Minibinder design against a bacterial DNA alkylation repair protein

Target sequence: MHGVRRGRCLDHIFGVADSLLTDSDDMVQKGYGWMLKVASETYQQEVFEYVMKNKTSMPRTTLRYAIEKMPQDWRREAMKKDC

Starting binder: SIDELFSLVQSPKKKGIKSKLKDIFKEVAELMIKFSGDDDDDEDDEFIFENADKFSDRVLLKMIFGPLMVLIENNGNGEKARKILEKLKEVVEN

Modelled complex:
Amino acid sequence: MHGVRRGRCLDHIFGVADSLLTDSDDMVQKGYGWMLKVASETYQQEVFEYVMKNKTSMPRTTLRYAIEKMPQDWRREAMKKDC
Amino acid sequence: SIDELFSLVQSPKKKGIKSKLKDIFKEVAELMIKFSGDDDDDEDDEFIFENADKFSDRVLLKMIFGPLMVLIENNGNGEKARKILEKLKEVVEN
Repeated sequence: MHGVRRGRCLDHIFGVADSLLTDSDDMVQKGYGWMLKVASETYQQEVFEYVMKNKTSMPRTTLRYAIEKMPQDWRREAMKKDC
Repeated sequence: SIDELFSLVQSPKKKGIKSKLKDIFKEVAELMIKFSGDDDDDEDDEFIFENADKFSDRVLLKMIFGPLMVLIENNGNGEKARKILEKLKEVVEN
């Protein structure tokens, strides 16, 4: 059996984001969006998948921060309102 | 150990630690700003710093721990980030 490989710190990064995901405080939204943006410099694919999985629950403020450094195609897809 | 710290951050048991957490948050935010190096983010940095007082201990812990995990994985200053992580561990465990 080969397990899903992920960085130990990356799992914790997403754990923090999960716990703050629907927080209505503007400062919290910017803070963890900023965290995700910086993480995407190393884990771009993983952060993109996280955003796509959670975008219906994620505040737009956080979303814009998280995807700022992604390729235009990915940013367009993430900003698209699917539902 | 990091897993244990994550659990404590999600359900902090200790009280009276806000001042120490604010000091640690300042260290983390400053290191994150250096790592980012992005001129376009000036407003975000200032906004986060100025509002640290408004966070609950639970939120402040998350806003420390999350960025520390980013810094440990994403920059050559992992030593500094690990030192800050040890400070956080001491505050929440003692």

All structures and effects on binding described here are computed, and none has been measured.

1. The first candidate is N51D+K62R+E73N. Binder N51, in helix 3, rests on target M27. In helix 4, K62 lies against target S19 and L20 and E73 against target C9 and Y43, with hydrogen bonds to S19 and Y43 respectively. The result is a large predicted loss, and the starting binder remains the working design. No reliable complex emerges. Shortening residue 73 may break its hydrogen bond, but any of the changes could be responsible.

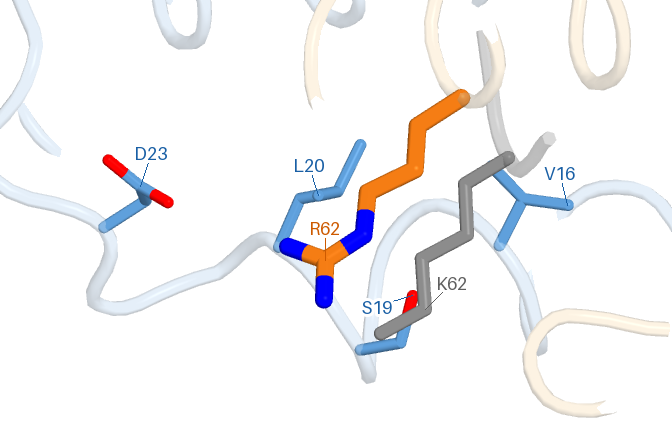
K62R is shown with target V16, S19, L20 and D23, with the old side chain gray, the new one orange and target residues blue. In every panel, a dashed line is a polar contact in that particular model; a bond that most other predictions lack is treated as absent in the text.

2. Next is I2L+Q10E+F35L. In helix 1, I2 contacts target H12 and Q10 grazes target G15, V16 and S19, while F35 in helix 2 covers target V38. The candidate ranks worse and is dropped. L2 and E10 touch the target only lightly, and L35 has no lasting contact. Thinner nonpolar coverage may contribute.

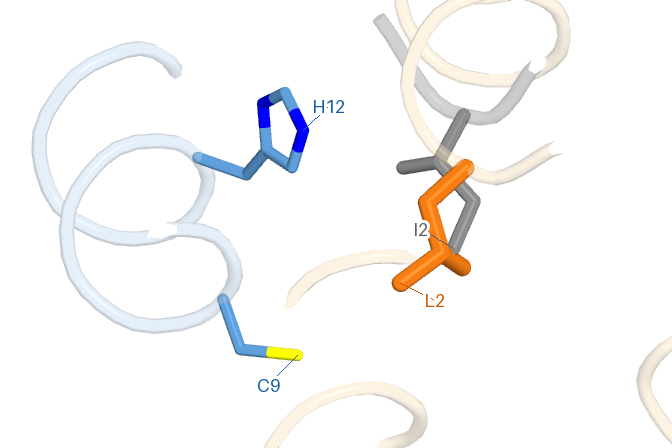
I2L is shown beside target C9 and H12.

3. F35Y+D45P+I48V alters the ring over target V38 and two helix 3 residues, D45 near target W34 and I48 against it. Predicted affinity is about the same, so the working design stays. P45 meets W34, V48 withdraws, and Y35 only brushes target E41. The proline may make up for the shorter valine.

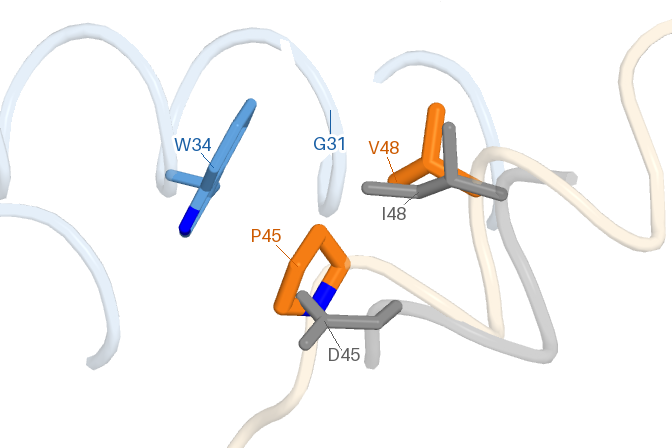
I48V and D45P appear with target G31 and W34.

4. F6S replaces a helix 1 ring lying on target H12 and G15. The ranking is essentially unchanged, and the change is not kept. Serine stays against H12 and hydrogen-bonds to it, which suggests that a small polar group can substitute for the ring here.

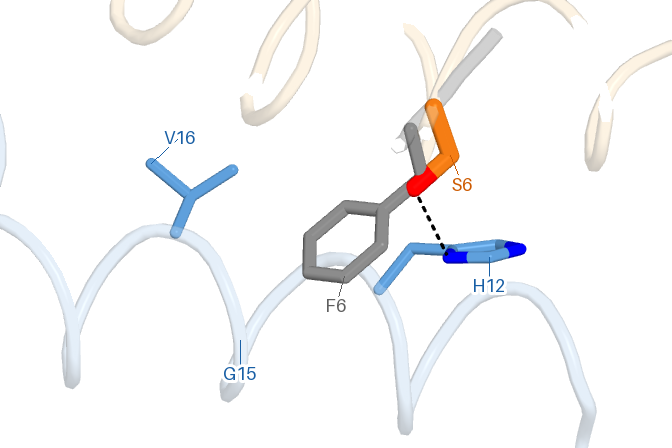
F6S is drawn with target H12, G15 and V16.

5. In D44V+F65Y+M69I, the original D44 of helix 3 hydrogen-bonds to target Y65. In helix 4, binder F65 contacts target H12 and V16, and M69 spans target C9, H12 and I13. This candidate is expected to be a much weaker binder and is discarded. Its placement is uncertain, though an added hydroxyl at 65 or a branched side chain at 69 could fit poorly against the target helix.

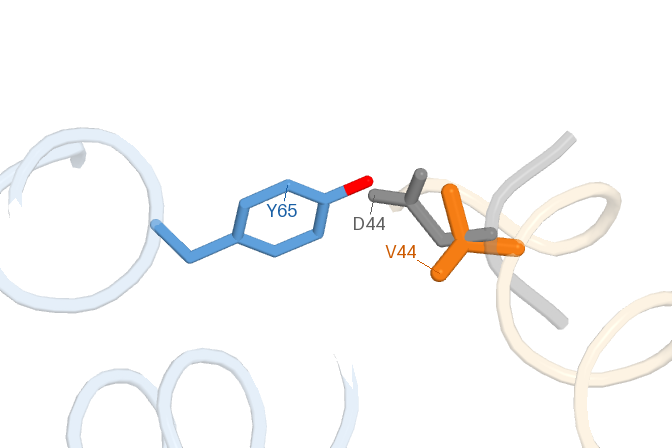
D44V is shown near target Y65.

6. The next candidate is K54R+M63L+V70A. K54 in helix 3 has no stable contact, while in helix 4, M63 sits over target G31 and V70 meets target I13, V38 and A39. It ranks better and becomes the working design. R54 forms a salt bridge with target D25 and leans on target M27, L63 adds target Y32, and A70 retains V38 and A39. Binder D44 and N74 lose their hydrogen bonds to the target. The new charge pair and a closer helix 4 fit plausibly outweigh that cost, though no change is isolated.

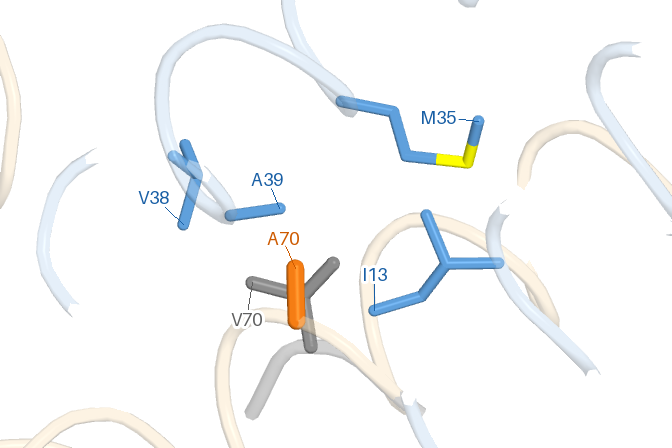
V70A is shown among target I13, M35, V38 and A39.

7. F6E+Q10R+L63M alters F6 on target H12 and G15, Q10 with its current hydrogen bond to target S19, and L63 on target G31 and Y32. Predicted affinity is far lower, and the candidate is rejected. No dependable binding arrangement results. Since the starting binder carries M63 and serine is tolerated at 6, the new charges on helix 1 are plausible suspects.

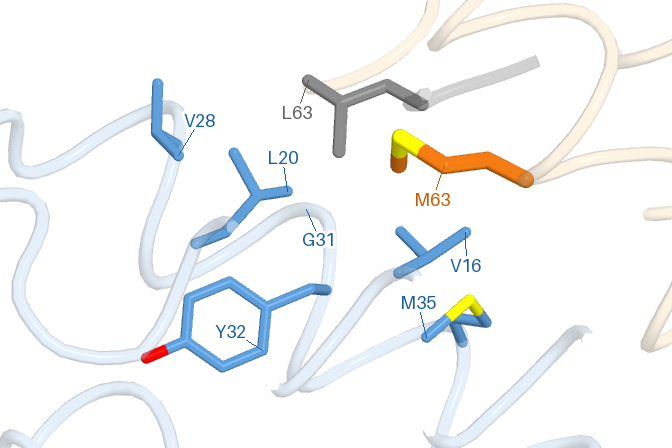
L63M is drawn with target V16, L20, V28, G31, Y32 and M35.

8. F55H+I72Y+E73I follows. Loop residue F55 covers target M27 and V28. In helix 4, I72 skims target C9, and E73 contacts target C9, T42 and Y43, hydrogen-bonding to the last. The candidate ranks far worse and is set aside. The complex is too uncertain to read, but histidine is more polar than the ring it replaces, and isoleucine's side chain cannot hydrogen-bond to Y43.

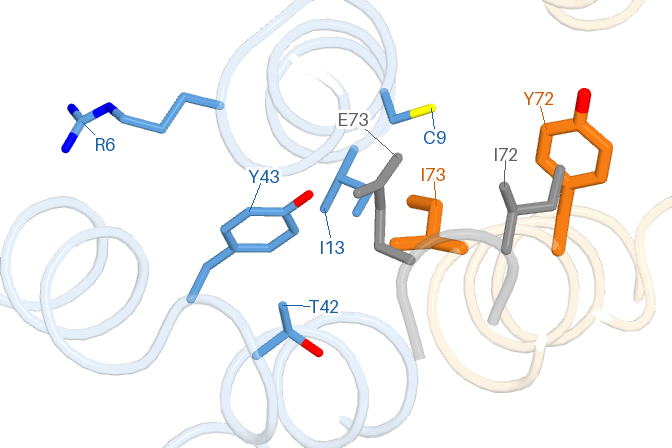
E73I and I72Y appear with target R6, C9, I13, T42 and Y43.

9. D44G removes a helix 3 side chain that now forms a salt bridge with target K30. There is no clear predicted gain or loss, and the working design stands. Glycine makes no persistent contact, so that charge pair appears dispensable.

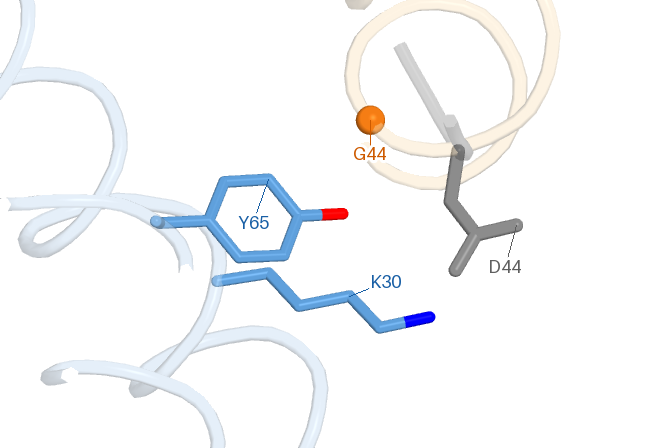
D44G is shown with target K30 and Y65.

10. N74M changes the loop residue after helix 4, which lightly touches target T42. It ranks about level and is not adopted. Methionine only grazes target V38 and T42, probably burying too little surface to matter.

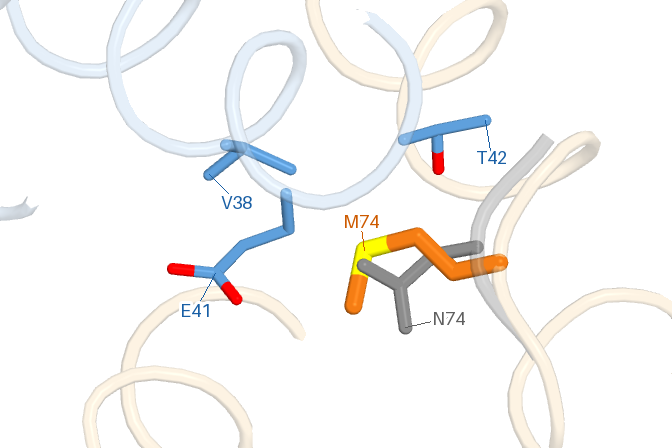
N74M is drawn near target V38, E41 and T42.

11. M32Q+F55A+A70V involves M32 in helix 2, lying on target W34 and V38, along with F55 on target M27 and V28, and A70 on target V38 and A39. A predicted loss leaves the working design in place. Q32 gives up V38 and A55 gives up V28. V70 reaches target I13, but binder L71 leaves V38. Reduced hydrophobic coverage is a likely cause.

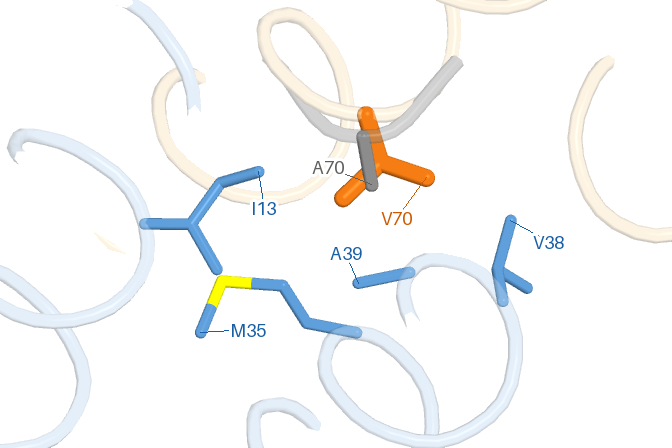
A70V is shown among target I13, M35, V38 and A39.

12. In D3S+F35K+D45A, the original D3 of helix 1 makes a salt bridge with target R8 and a hydrogen bond to target H12. F35 contacts target V38 and E41, and D45 contacts target W34. Expected binding is about unchanged, and the candidate is not kept. All three positions lose most or all contact, while binder F25 reaches W34 and binder D41 pairs with target K37. The old contacts seem replaceable.

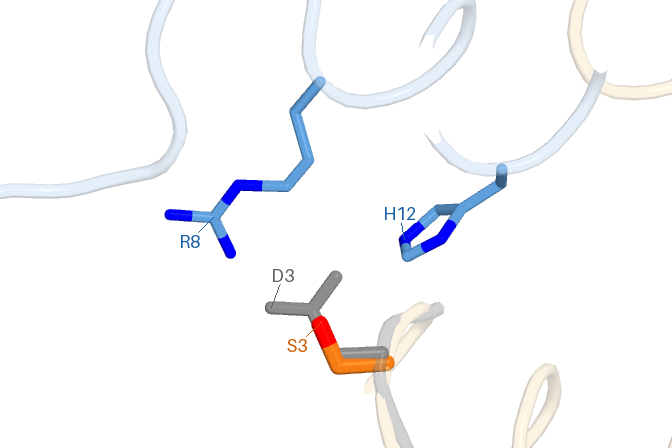
D3S appears beside target R8 and H12.

13. M32N+E43W+L63F alters M32 on target W34 and V38, helix 3 residue E43 near target Y65, and L63 on target G31 and Y32. The candidate is expected to be a weaker binder and is dropped. N32 loses W34, although W43 meets it and target K37. F63 contacts target L20, V28 and G31 but leaves Y32. The added rings may not compensate for a short polar residue at 32.

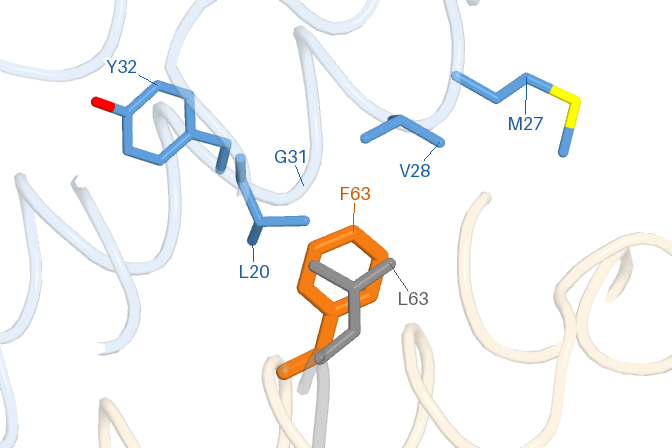
L63F is drawn with target L20, M27, V28, G31 and Y32.

14. F65Q replaces the helix 4 ring resting on target H12. The predicted loss is large, so F65 stays. Glutamine hydrogen-bonds to H12, but the binder shifts, and its D3 and F6 lose target R8 and G15 respectively. This lone change suggests that phenylalanine seats the binder in a way a flexible amide cannot, consistent with the earlier loss that included F65Y.

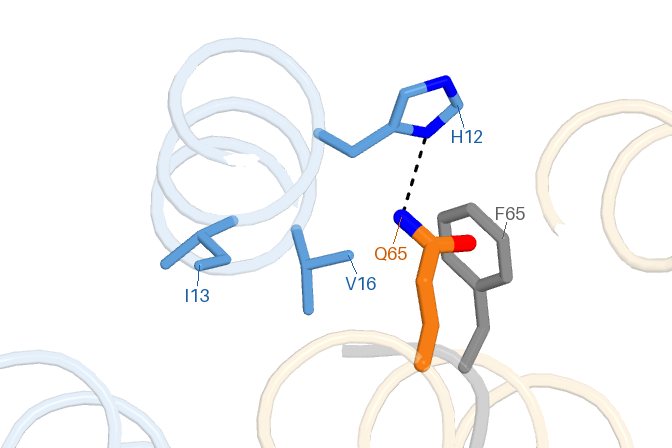
F65Q is shown with target H12, I13 and V16.

15. D44I+K62Q+N74I changes D44, paired with target K30; K62, which hydrogen-bonds to target S19 and contacts target L20; and N74, close to target T42. Predicted affinity is higher, and this becomes the working design. Q62 keeps L20, which binder L63 now also reaches. I44 brushes target Y65, and I74 brushes target V38 and T42. Earlier single changes at 44 and 74 made little difference, so removing the charge beside nonpolar L20 may help, though it is not tested alone.

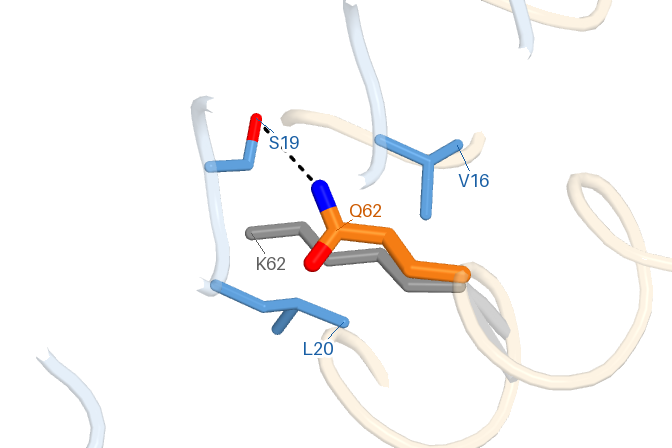
K62Q appears with target V16, S19 and L20.

16. Q10F+R54E+L63N alters Q10 at target S19, R54 at target D25 and M27, and L63 against target L20, G31 and Y32. It ranks much worse and is discarded. No trustworthy complex is obtained. Glutamate would likely repel D25, and asparagine would put a polar group into a hydrophobic patch.

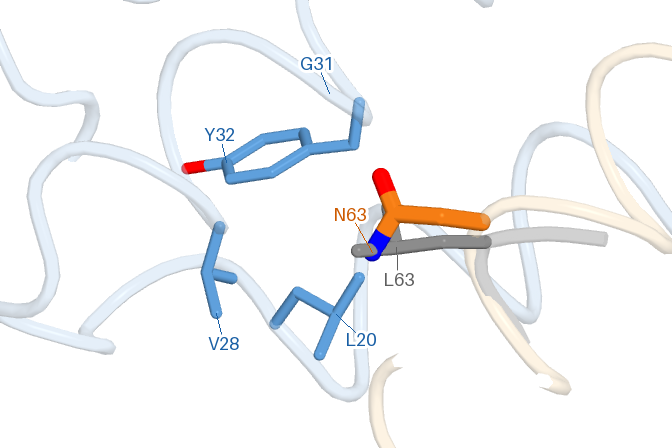
L63N is drawn among target L20, V28, G31 and Y32.

17. Next comes F49H+F55Q+M69Y. F49 in helix 3 touches target W34, F55 covers target M27 and V28, and M69 spans target C9, H12 and I13. Predicted affinity is lower, and the working design is retained. The binder shifts, H49 loses contact, and Q55 trades M27 for a hydrogen bond to target D25. Y69 keeps methionine's partners. Every candidate replacing F55 so far ranks worse, hinting that its ring matters, though other changes are always present.

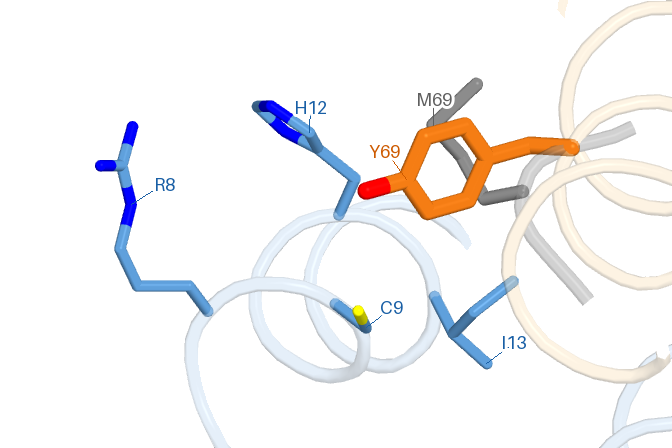
M69Y is shown with target R8, C9, H12 and I13.

18. I2Y changes the helix 1 residue lying against target H12. It brings a predicted gain and is carried into the working design. Tyrosine only skims H12, while binder Q62 gains target V16. These contacts do not clearly explain the gain.

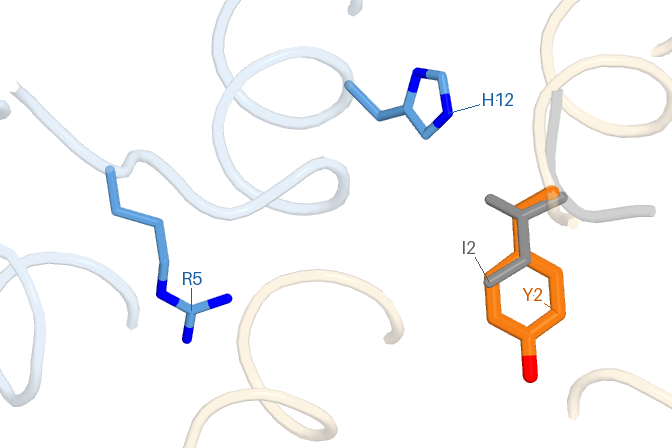
I2Y appears beside target R5 and H12.

19. M32I+I48L+P67L involves M32 on target W34 and V38, I48 with no lasting contact at present, and helix 4 residue P67 on target M35. The candidate ranks about the same and is not adopted. I32 keeps methionine's partners, and L48 and L67 both reach W34. However, binder R54 loses its salt bridge and Q62 leaves target V16 and L20, possibly cancelling the benefit.

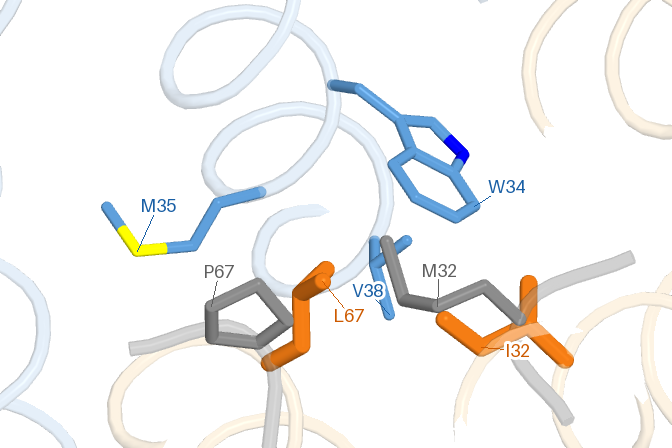
M32I and P67L are drawn with target W34, M35 and V38.

The best design is candidate 18, which carries I2Y+D44I+K54R+K62Q+M63L+V70A+N74I. It ranks far better than the starting binder, and its interface is predicted with confidence.

Final binder: SYDELFSLVQSPKKKGIKSKLKDIFKEVAELMIKFSGDDDDDEIDEFIFENADRFSDRVLLQLIFGPLMALIEINGNGEKARKILEKLKEVVEN

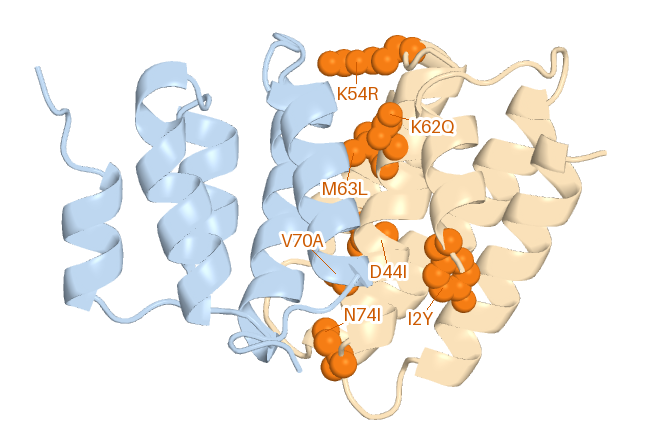
The whole final complex shows the target in pale blue and the binder in pale orange, with side chains that differ from the start as orange spheres.

The predictions favor a largely nonpolar helix 4 laid across the target's helices. F65 against target H12 has the clearest individual support. Around it, the favored design places L63 on target L20, G31 and Y32, P67 on target M35, M69 on target C9, H12 and I13, and a small A70 on target I13, V38 and A39. Hydrophobic side chains also appear preferred at binder 55, over target M27 and V28, and at binder 32, over target W34 and V38.

At the margins, the predictions favor R54 opposite target D25, neutral Q62 beside target L20, E73 hydrogen-bonded to target Y43, and tyrosine at binder position 2. Binder positions 3, 35, 44, 45, 48 and 74 look more forgiving. Polar replacements at binder 32, 55, 63 and 65, an acid at 54, and removal of E73 all accompany predicted losses, although only the effect of F65Q is isolated from other changes.